# A nanobody against a YrrS family protein

The starting design was a nanobody that sat with all three CDR loops against a YrrS family protein from the Bacillus cereus group.

Target: QEKGSQTNPSWKPIGTEQGAKPEMKFKEGTVDWSEMKKAISYAVDVPESQLIFDFIGNNGNNKAYGNVRDKQSNKKYKVNIDWVENQGWKPASVQVVK

Starting design: QVQLQESGGGLVQAGGSLRLSCAASGTDSDIRTMGWYRQAPGKERELVASITYFGSTNYADSVKGRFTISRDNAKNTVYLQMNSLKPEDTAVYYCAVRESPYYSGGKPKYYWGQGTQVTVSS

The predicted pose of the binder on its target:
Amino acid sequence: QEKGSQTNPSWKPIGTEQGAKPEMKFKEGTVDWSEMKKAISYAVDVPESQLIFDFIGNNGNNKAYGNVRDKQSNKKYKVNIDWVENQGWKPASVQVVK
Amino acid sequence: QVQLQESGGGLVQAGGSLRLSCAASGTDSDIRTMGWYRQAPGKERELVASITYFGSTNYADSVKGRFTISRDNAKNTVYLQMNSLKPEDTAVYYCAVRESPYYSGGKPKYYWGQGTQVTVSS
């Protein structure tokens, strides 16, 4: 939207079971996957069960992104998340995508 | 803790309009999905409309095209513009704020206002 990215100054890291660095595993069933989904859901303020996670991918060292759709509104989002050492993923930006 | 202050209810003739407002305050209210629910006598509370921080909206089928939800993030305020009101819209309307998925492990908790009566006469 403006197609620009938006931020929320109240965002904080979601916590982690991993430690200083994520293992960056993009496979369902891993701790990485679970924590990335939680961060993306938090960023867009839409419960995980209401989202379709079309893709979650690498965005550089300790950086990831997600492409998701809200099942109810049909809005699509690109969400960037950045790792905070020992604290987990923190939303970095949300962009509404058409 | 989220506090909600509602206004704008009242009595209106069928075909008329009302605008509801709800200001939210509290530590995390500015990042929450906000919405309106209603409950008529003898019926269960139902969603009317909701809006996320980034503007995604959801409407009950019965109000689509007549009601518009909007929000002002700077004021942490959600609005419901209700046009073409019908007697069946008569209900107590409740402002709601959904707790962030961050805190609830995926099962968000809701905070509720005290409700405001909307009565639509024939």

Residues are numbered sequentially along each chain, not by an antibody scheme. In CDR1, Thr33 hydrogen-bonded to target Asp45. In CDR2, Phe54 lay against target Gln6, Trp11 and Val94, while Ser56 met target Lys75 and Tyr77. CDR3 placed Arg98 and Pro101 at target Asp45, and Tyr102 against target Lys12, Ile14 and Tyr42. All structures and binding effects here are model predictions, and experiments might show otherwise.

Trial 1. Phe54Tyr, Pro101Tyr and Tyr102Phe gave a better predicted binder, which became the incumbent. Tyr54 hydrogen-bonded to the target's Ala43 backbone and exchanged contact with Trp11 for Val44 and Val96. Tyr101 bonded through its backbone to target Asp45 and reached Pro47, while Phe102 settled against target Ile14, Lys38 and Tyr42. The pose shifted, with Arg98 gaining a salt bridge to target Asp45 and Thr33 losing bonds to it. No single substitution could be credited.

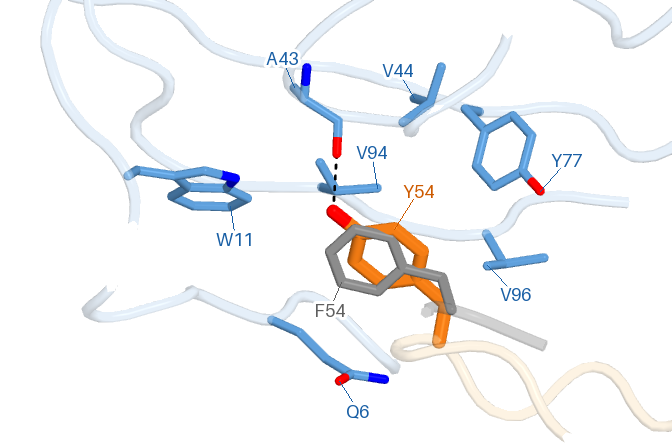
Phe54Tyr near target Ala43, Val94 and Val96, with the old side chain gray, the new one orange and target residues blue. Throughout, dashed lines are the polar contacts of just the one model drawn; the text follows the consensus of the predictions, so the two can differ.

Trial 2. Arg32His, Tyr101Leu and Lys107Arg scored far below the incumbent. The variant could not be placed reliably. Of the replaced residues, only Tyr101 had substantial contacts, so losing its ring from target Asp45 and Pro47 was a plausible cause.

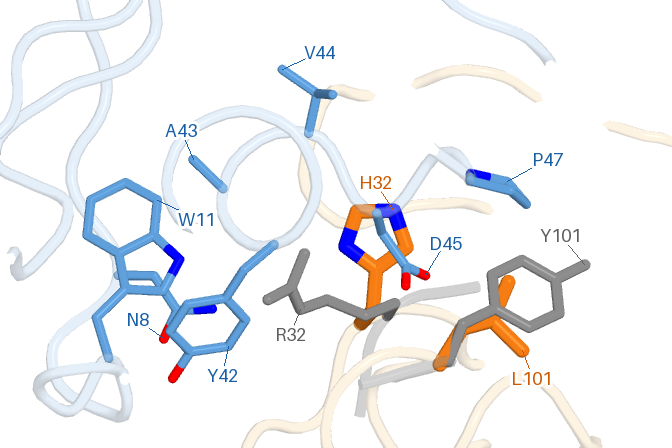
Tyr101Leu and Arg32His with target Tyr42, Asp45 and Pro47.

Trial 3. Tyr53Leu with Ser56Glu was a predicted loss. Tyr53 had rested on target Asn8, and Ser56 had grazed target Lys75. Glutamate might have paired with that lysine, but no dependable pose emerged to explain either change.

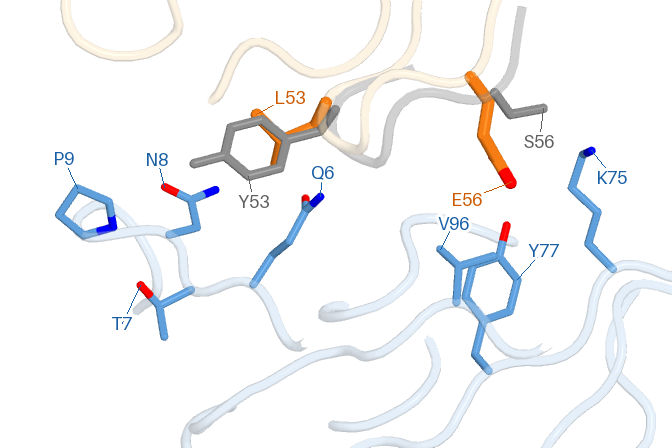
Tyr53Leu and Ser56Glu with target Asn8, Lys75 and Tyr77.

Trial 4. Arg32Leu and Phe102Asp made a much poorer predicted binder. Its position on the target was uncertain. A short, charged aspartate probably suited the nonpolar surfaces of target Ile14 and Tyr42 less well than phenylalanine had.

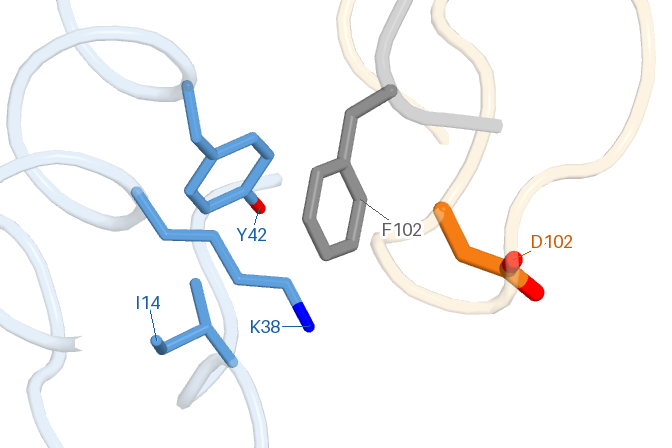
Phe102Asp, overlaid on the earlier pose, beside target Ile14, Lys38 and Tyr42.

Trial 5. Tyr54Asn, Tyr101Gly and Phe102Ile brought a large predicted loss. No clear binding mode remained. The substitutions removed aromatic rings from three target patches at once, around Val94, Pro47 and Tyr42, and glycine may also have loosened CDR3.

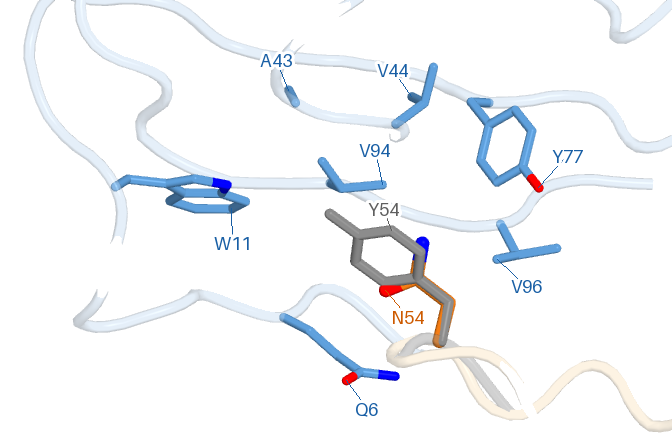
Tyr54Asn, overlaid on the earlier pose, near target Ala43, Val94 and Val96.

Trial 6. Asp30Phe scored about level with the incumbent and was not kept. Aspartate had only brushed target Asn8, Ser10 and Tyr42, and phenylalanine found no lasting contact, so apparently little was lost or gained.

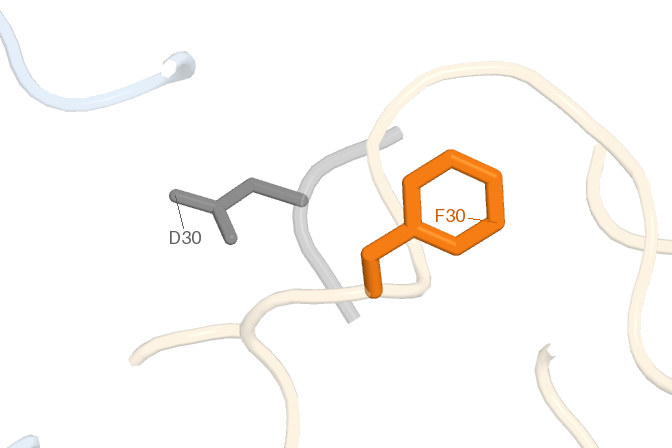
Asp30Phe, with the old binder overlaid on the new pose and no target residue near enough to draw.

Trial 7. Ser56Ile brought a large predicted gain and was carried forward. Where serine had skimmed target Lys75, isoleucine packed against both Lys75 and Tyr77. Its branched hydrocarbon probably complemented the lysine's aliphatic stem and the tyrosine's ring. Binder Ile31 also gained contact with target Tyr42.

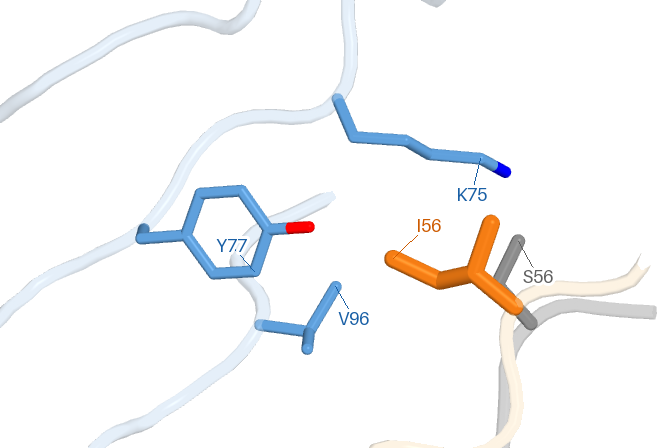
Ser56Ile beside target Lys75, Tyr77 and Val96.

Trial 8. With Arg32Asn, Tyr54Arg and Ser100Leu, the design was expected to be a much weaker binder. Its pose was unresolved. Arg32 and Ser100 had made only marginal contacts, so a likely cost was exchanging Tyr54 for a charged residue among target Val44, Val94 and Val96.

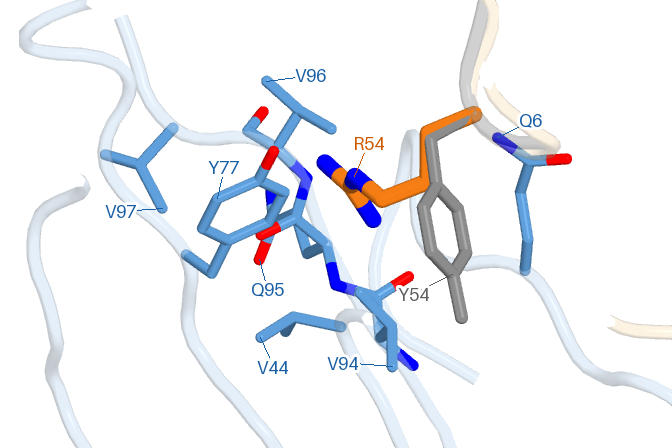
Tyr54Arg, overlaid on the earlier pose, near target Val44, Val94 and Val96.

Trial 9. Asp30Phe and Arg32His scored above the incumbent, and both were kept. Phe30 traded a backbone hydrogen bond to target Asn8 for packing against Asn8, Trp11, Tyr42 and Ala43. Arg32 had hardly met target Asp45, whereas His32 hydrogen-bonded to it and to the neighbouring Val44 backbone. Binder Ser100 also bonded to target Asp45, though Ile31 and Tyr54 lost some packing. Since Asp30Phe alone had been neutral, its new fit may have depended on His32, Ile56 or both.

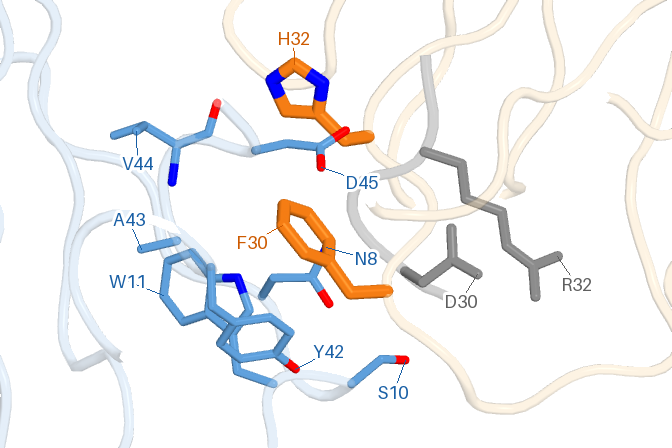
Asp30Phe and Arg32His with target Trp11, Tyr42, Val44 and Asp45.

Trial 10. His32Tyr, Phe102Gly and Tyr103Ser produced a far poorer predicted binder. No trustworthy placement was found. Glycine left no side chain to cover target Ile14, Lys38 and Tyr42, and tyrosine may have been too long to reproduce histidine's bonds around target Asp45.

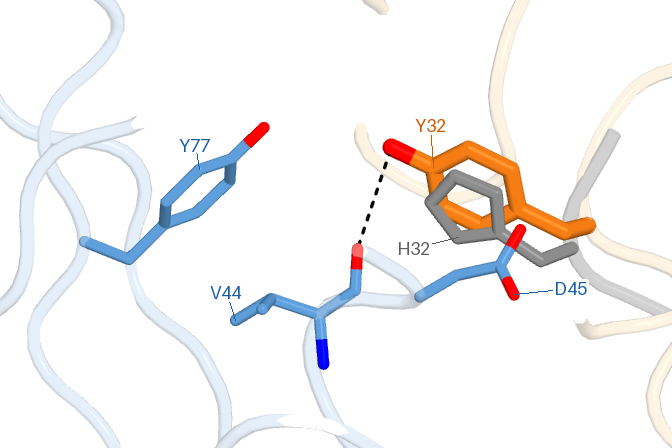
His32Tyr beside target Val44, Asp45 and Tyr77.

Trial 11. Phe30Asp, Tyr54Phe and Phe102Tyr, all returns to starting residues, scored far below the incumbent. Asp30 hydrogen-bonded to target Tyr42 but did not cover Trp11 or Ala43. Phe54, lacking a hydroxyl, lost the bond to the target's Ala43 backbone, and Tyr102 lost contact with target Lys38. His32 also lost its bond to target Asp45. Any of these could have contributed.

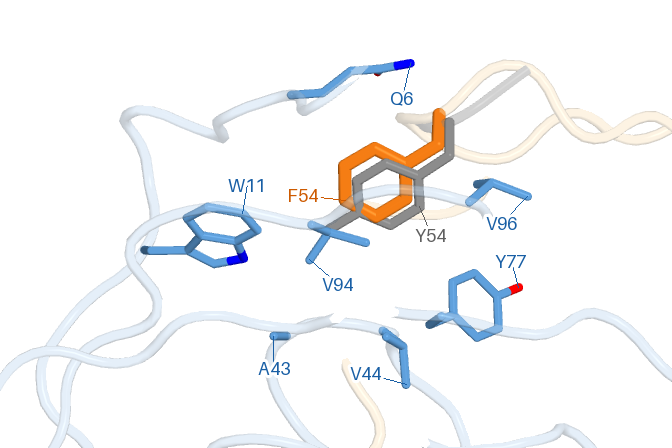
Tyr54Phe near target Gln6, Trp11, Ala43 and Val94.

Trial 12. Ser29Lys, Phe102Tyr and Tyr103Leu amounted to a large predicted loss. Position 29 stayed peripheral and Leu103 met target Tyr42, but Tyr102 gave up target Lys38, and Phe30 slipped off target Ala43. A hydroxyl at 102 may have been unwelcome, though these modest changes did not fully explain the drop.

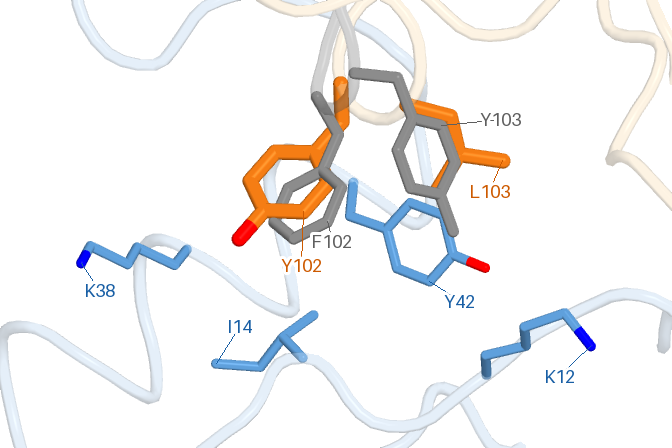
Phe102Tyr and Tyr103Leu with target Lys12, Ile14, Lys38 and Tyr42.

Trial 13. Tyr54Phe, Ile56Ser and Lys109Tyr were expected to make a much weaker binder. The bond to the target's Ala43 backbone disappeared, as did the packing against its Lys75 and Tyr77, while position 109 remained unengaged. Given trial 7, losing Ile56 probably accounted for much of the decline.

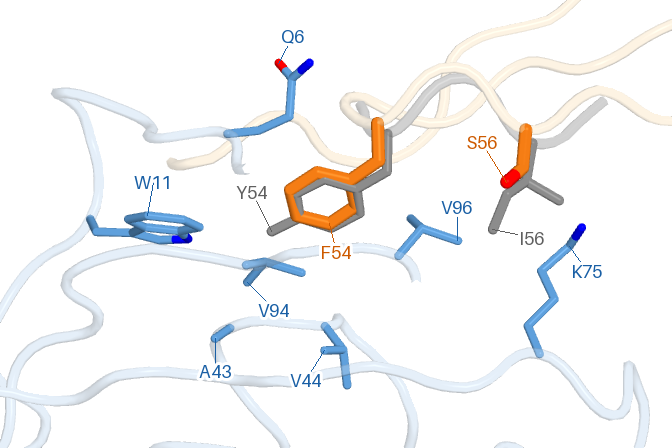
Tyr54Phe and Ile56Ser with target Ala43, Lys75 and Val94.

Trial 14. Asp28Asn, Arg98Leu and Tyr101Arg scored far below the incumbent. The complex could not be modelled with confidence. Neutral replacements could not preserve the salt bridges from Asp28 to target Lys12 and from Arg98 to target Asp45, and the ring against target Pro47 was also gone. Their separate costs were unknown.

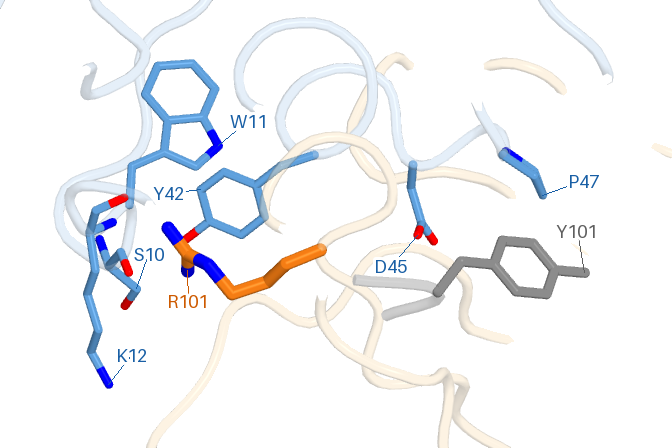
Tyr101Arg, overlaid on the earlier pose, with target Tyr42, Asp45 and Pro47.

Trial 15. Ser100Arg alone caused a large predicted loss. Serine had hydrogen-bonded to target Asp45, while the variant had no settled pose. Despite its complementary charge, arginine was probably too bulky for this spot.

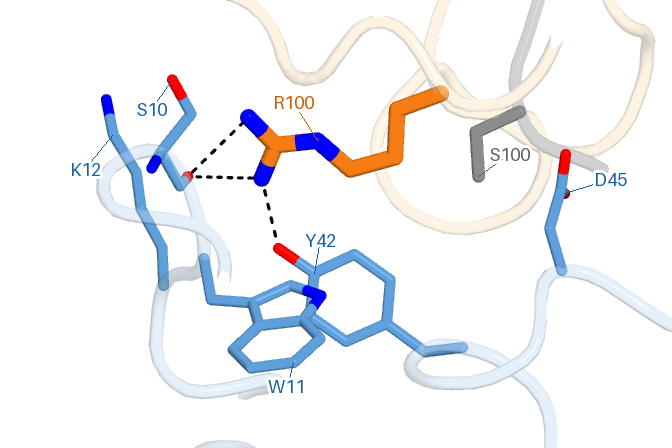
Ser100Arg near target Lys12, Tyr42 and Asp45.

Trial 16. Ile56Tyr gave a poorer predicted binder. Tyrosine retained contact with target Lys75 and Tyr77 and added Val96, so the contacts did not explain the result. Isoleucine's compact shape may simply have fitted better.

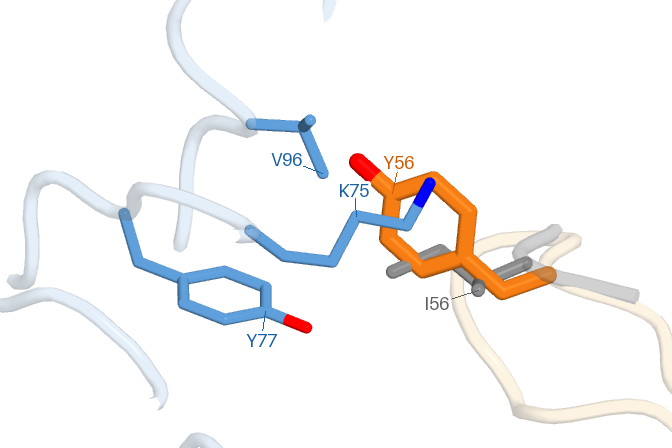
Ile56Tyr beside target Lys75, Tyr77 and Val96.

Trial 17. Phe102Met with Tyr103Ile was expected to bind much more weakly. Met102 reached target Ile14 and Tyr42 but not Lys38, Ile103 made no consistent contact, and His32 lost its bond to target Asp45. Flexible methionine may have supported the interface less well than a flat ring.

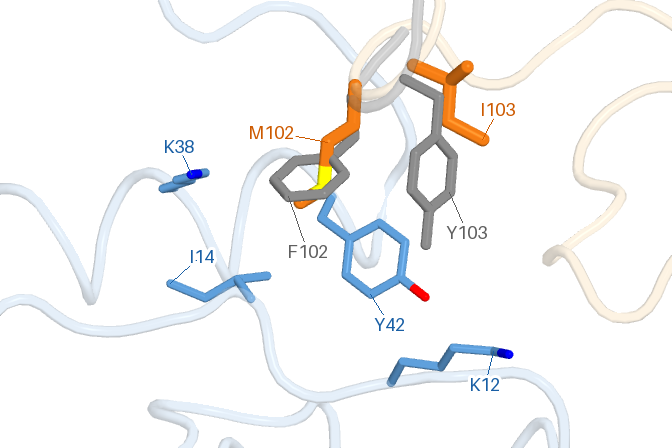
Phe102Met and Tyr103Ile with target Ile14, Lys38 and Tyr42.

Trial 18. Phe30Tyr, Tyr54Gln and Ile56Ser yielded a far poorer predicted binder. Its orientation was in doubt. All three made packing residues more polar, which probably weakened the fit around target Trp11, Val94 and Tyr77.

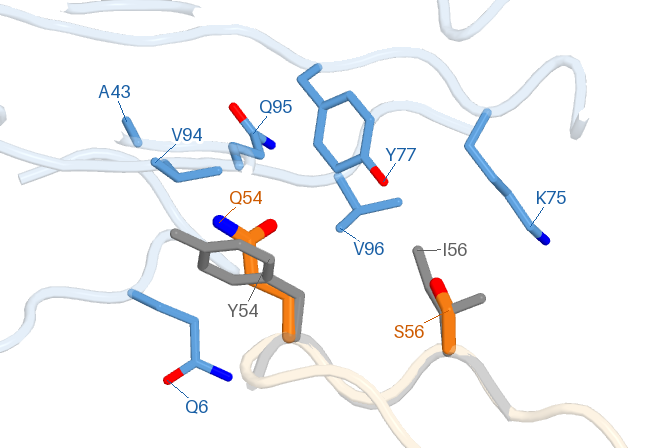
Tyr54Gln and Ile56Ser, overlaid on the earlier pose, with target Lys75, Tyr77 and Val94.

The best design overall came from trial 9 and carried Asp30Phe, Arg32His, Phe54Tyr, Ser56Ile, Pro101Tyr and Tyr102Phe. It scored far above the start, with a confidently predicted interface.

Final design: QVQLQESGGGLVQAGGSLRLSCAASGTDSFIHTMGWYRQAPGKERELVASITYYGITNYADSVKGRFTISRDNAKNTVYLQMNSLKPEDTAVYYCAVRESYFYSGGKPKYYWGQGTQVTVSS

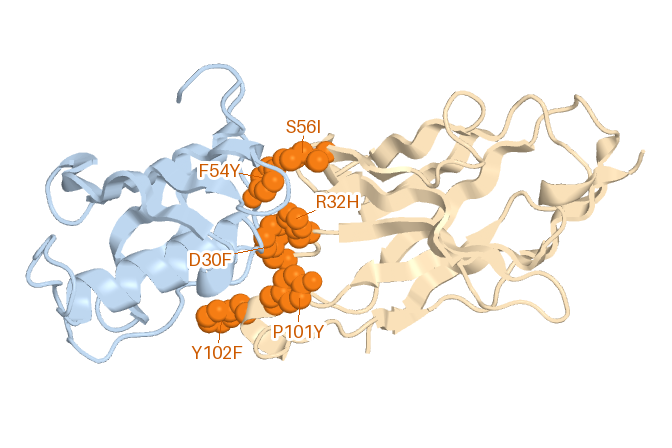
The final complex, with the target pale blue, the binder pale orange and side chains that differ from the start as orange spheres.

Against this target, the predictions favored nonpolar packing around a polar network. The clearest preference was for compact, hydrophobic Ile56 on the target's strand residues Lys75 and Tyr77, where it outscored both serine and tyrosine. They also favored aromatic side chains, although these gains came only in combinations: Phe30 against target Trp11 and Tyr42, Tyr54 against target Val94 and Val96 with a bond to the Ala43 backbone, Tyr101 over target Pro47, and Phe102 against target Ile14, Lys38 and Tyr42.

The favored polar network surrounded target Asp45 with His32, positively charged Arg98, small Ser100 and the Tyr101 backbone, while acidic Asp28 paired with target Lys12. The predictions argued directly against arginine at binder position 100. Less directly, they argued against removing the salt bridges, replacing the rings at 54, 101 or 102, or putting phenylalanine back at 54 or tyrosine back at 102.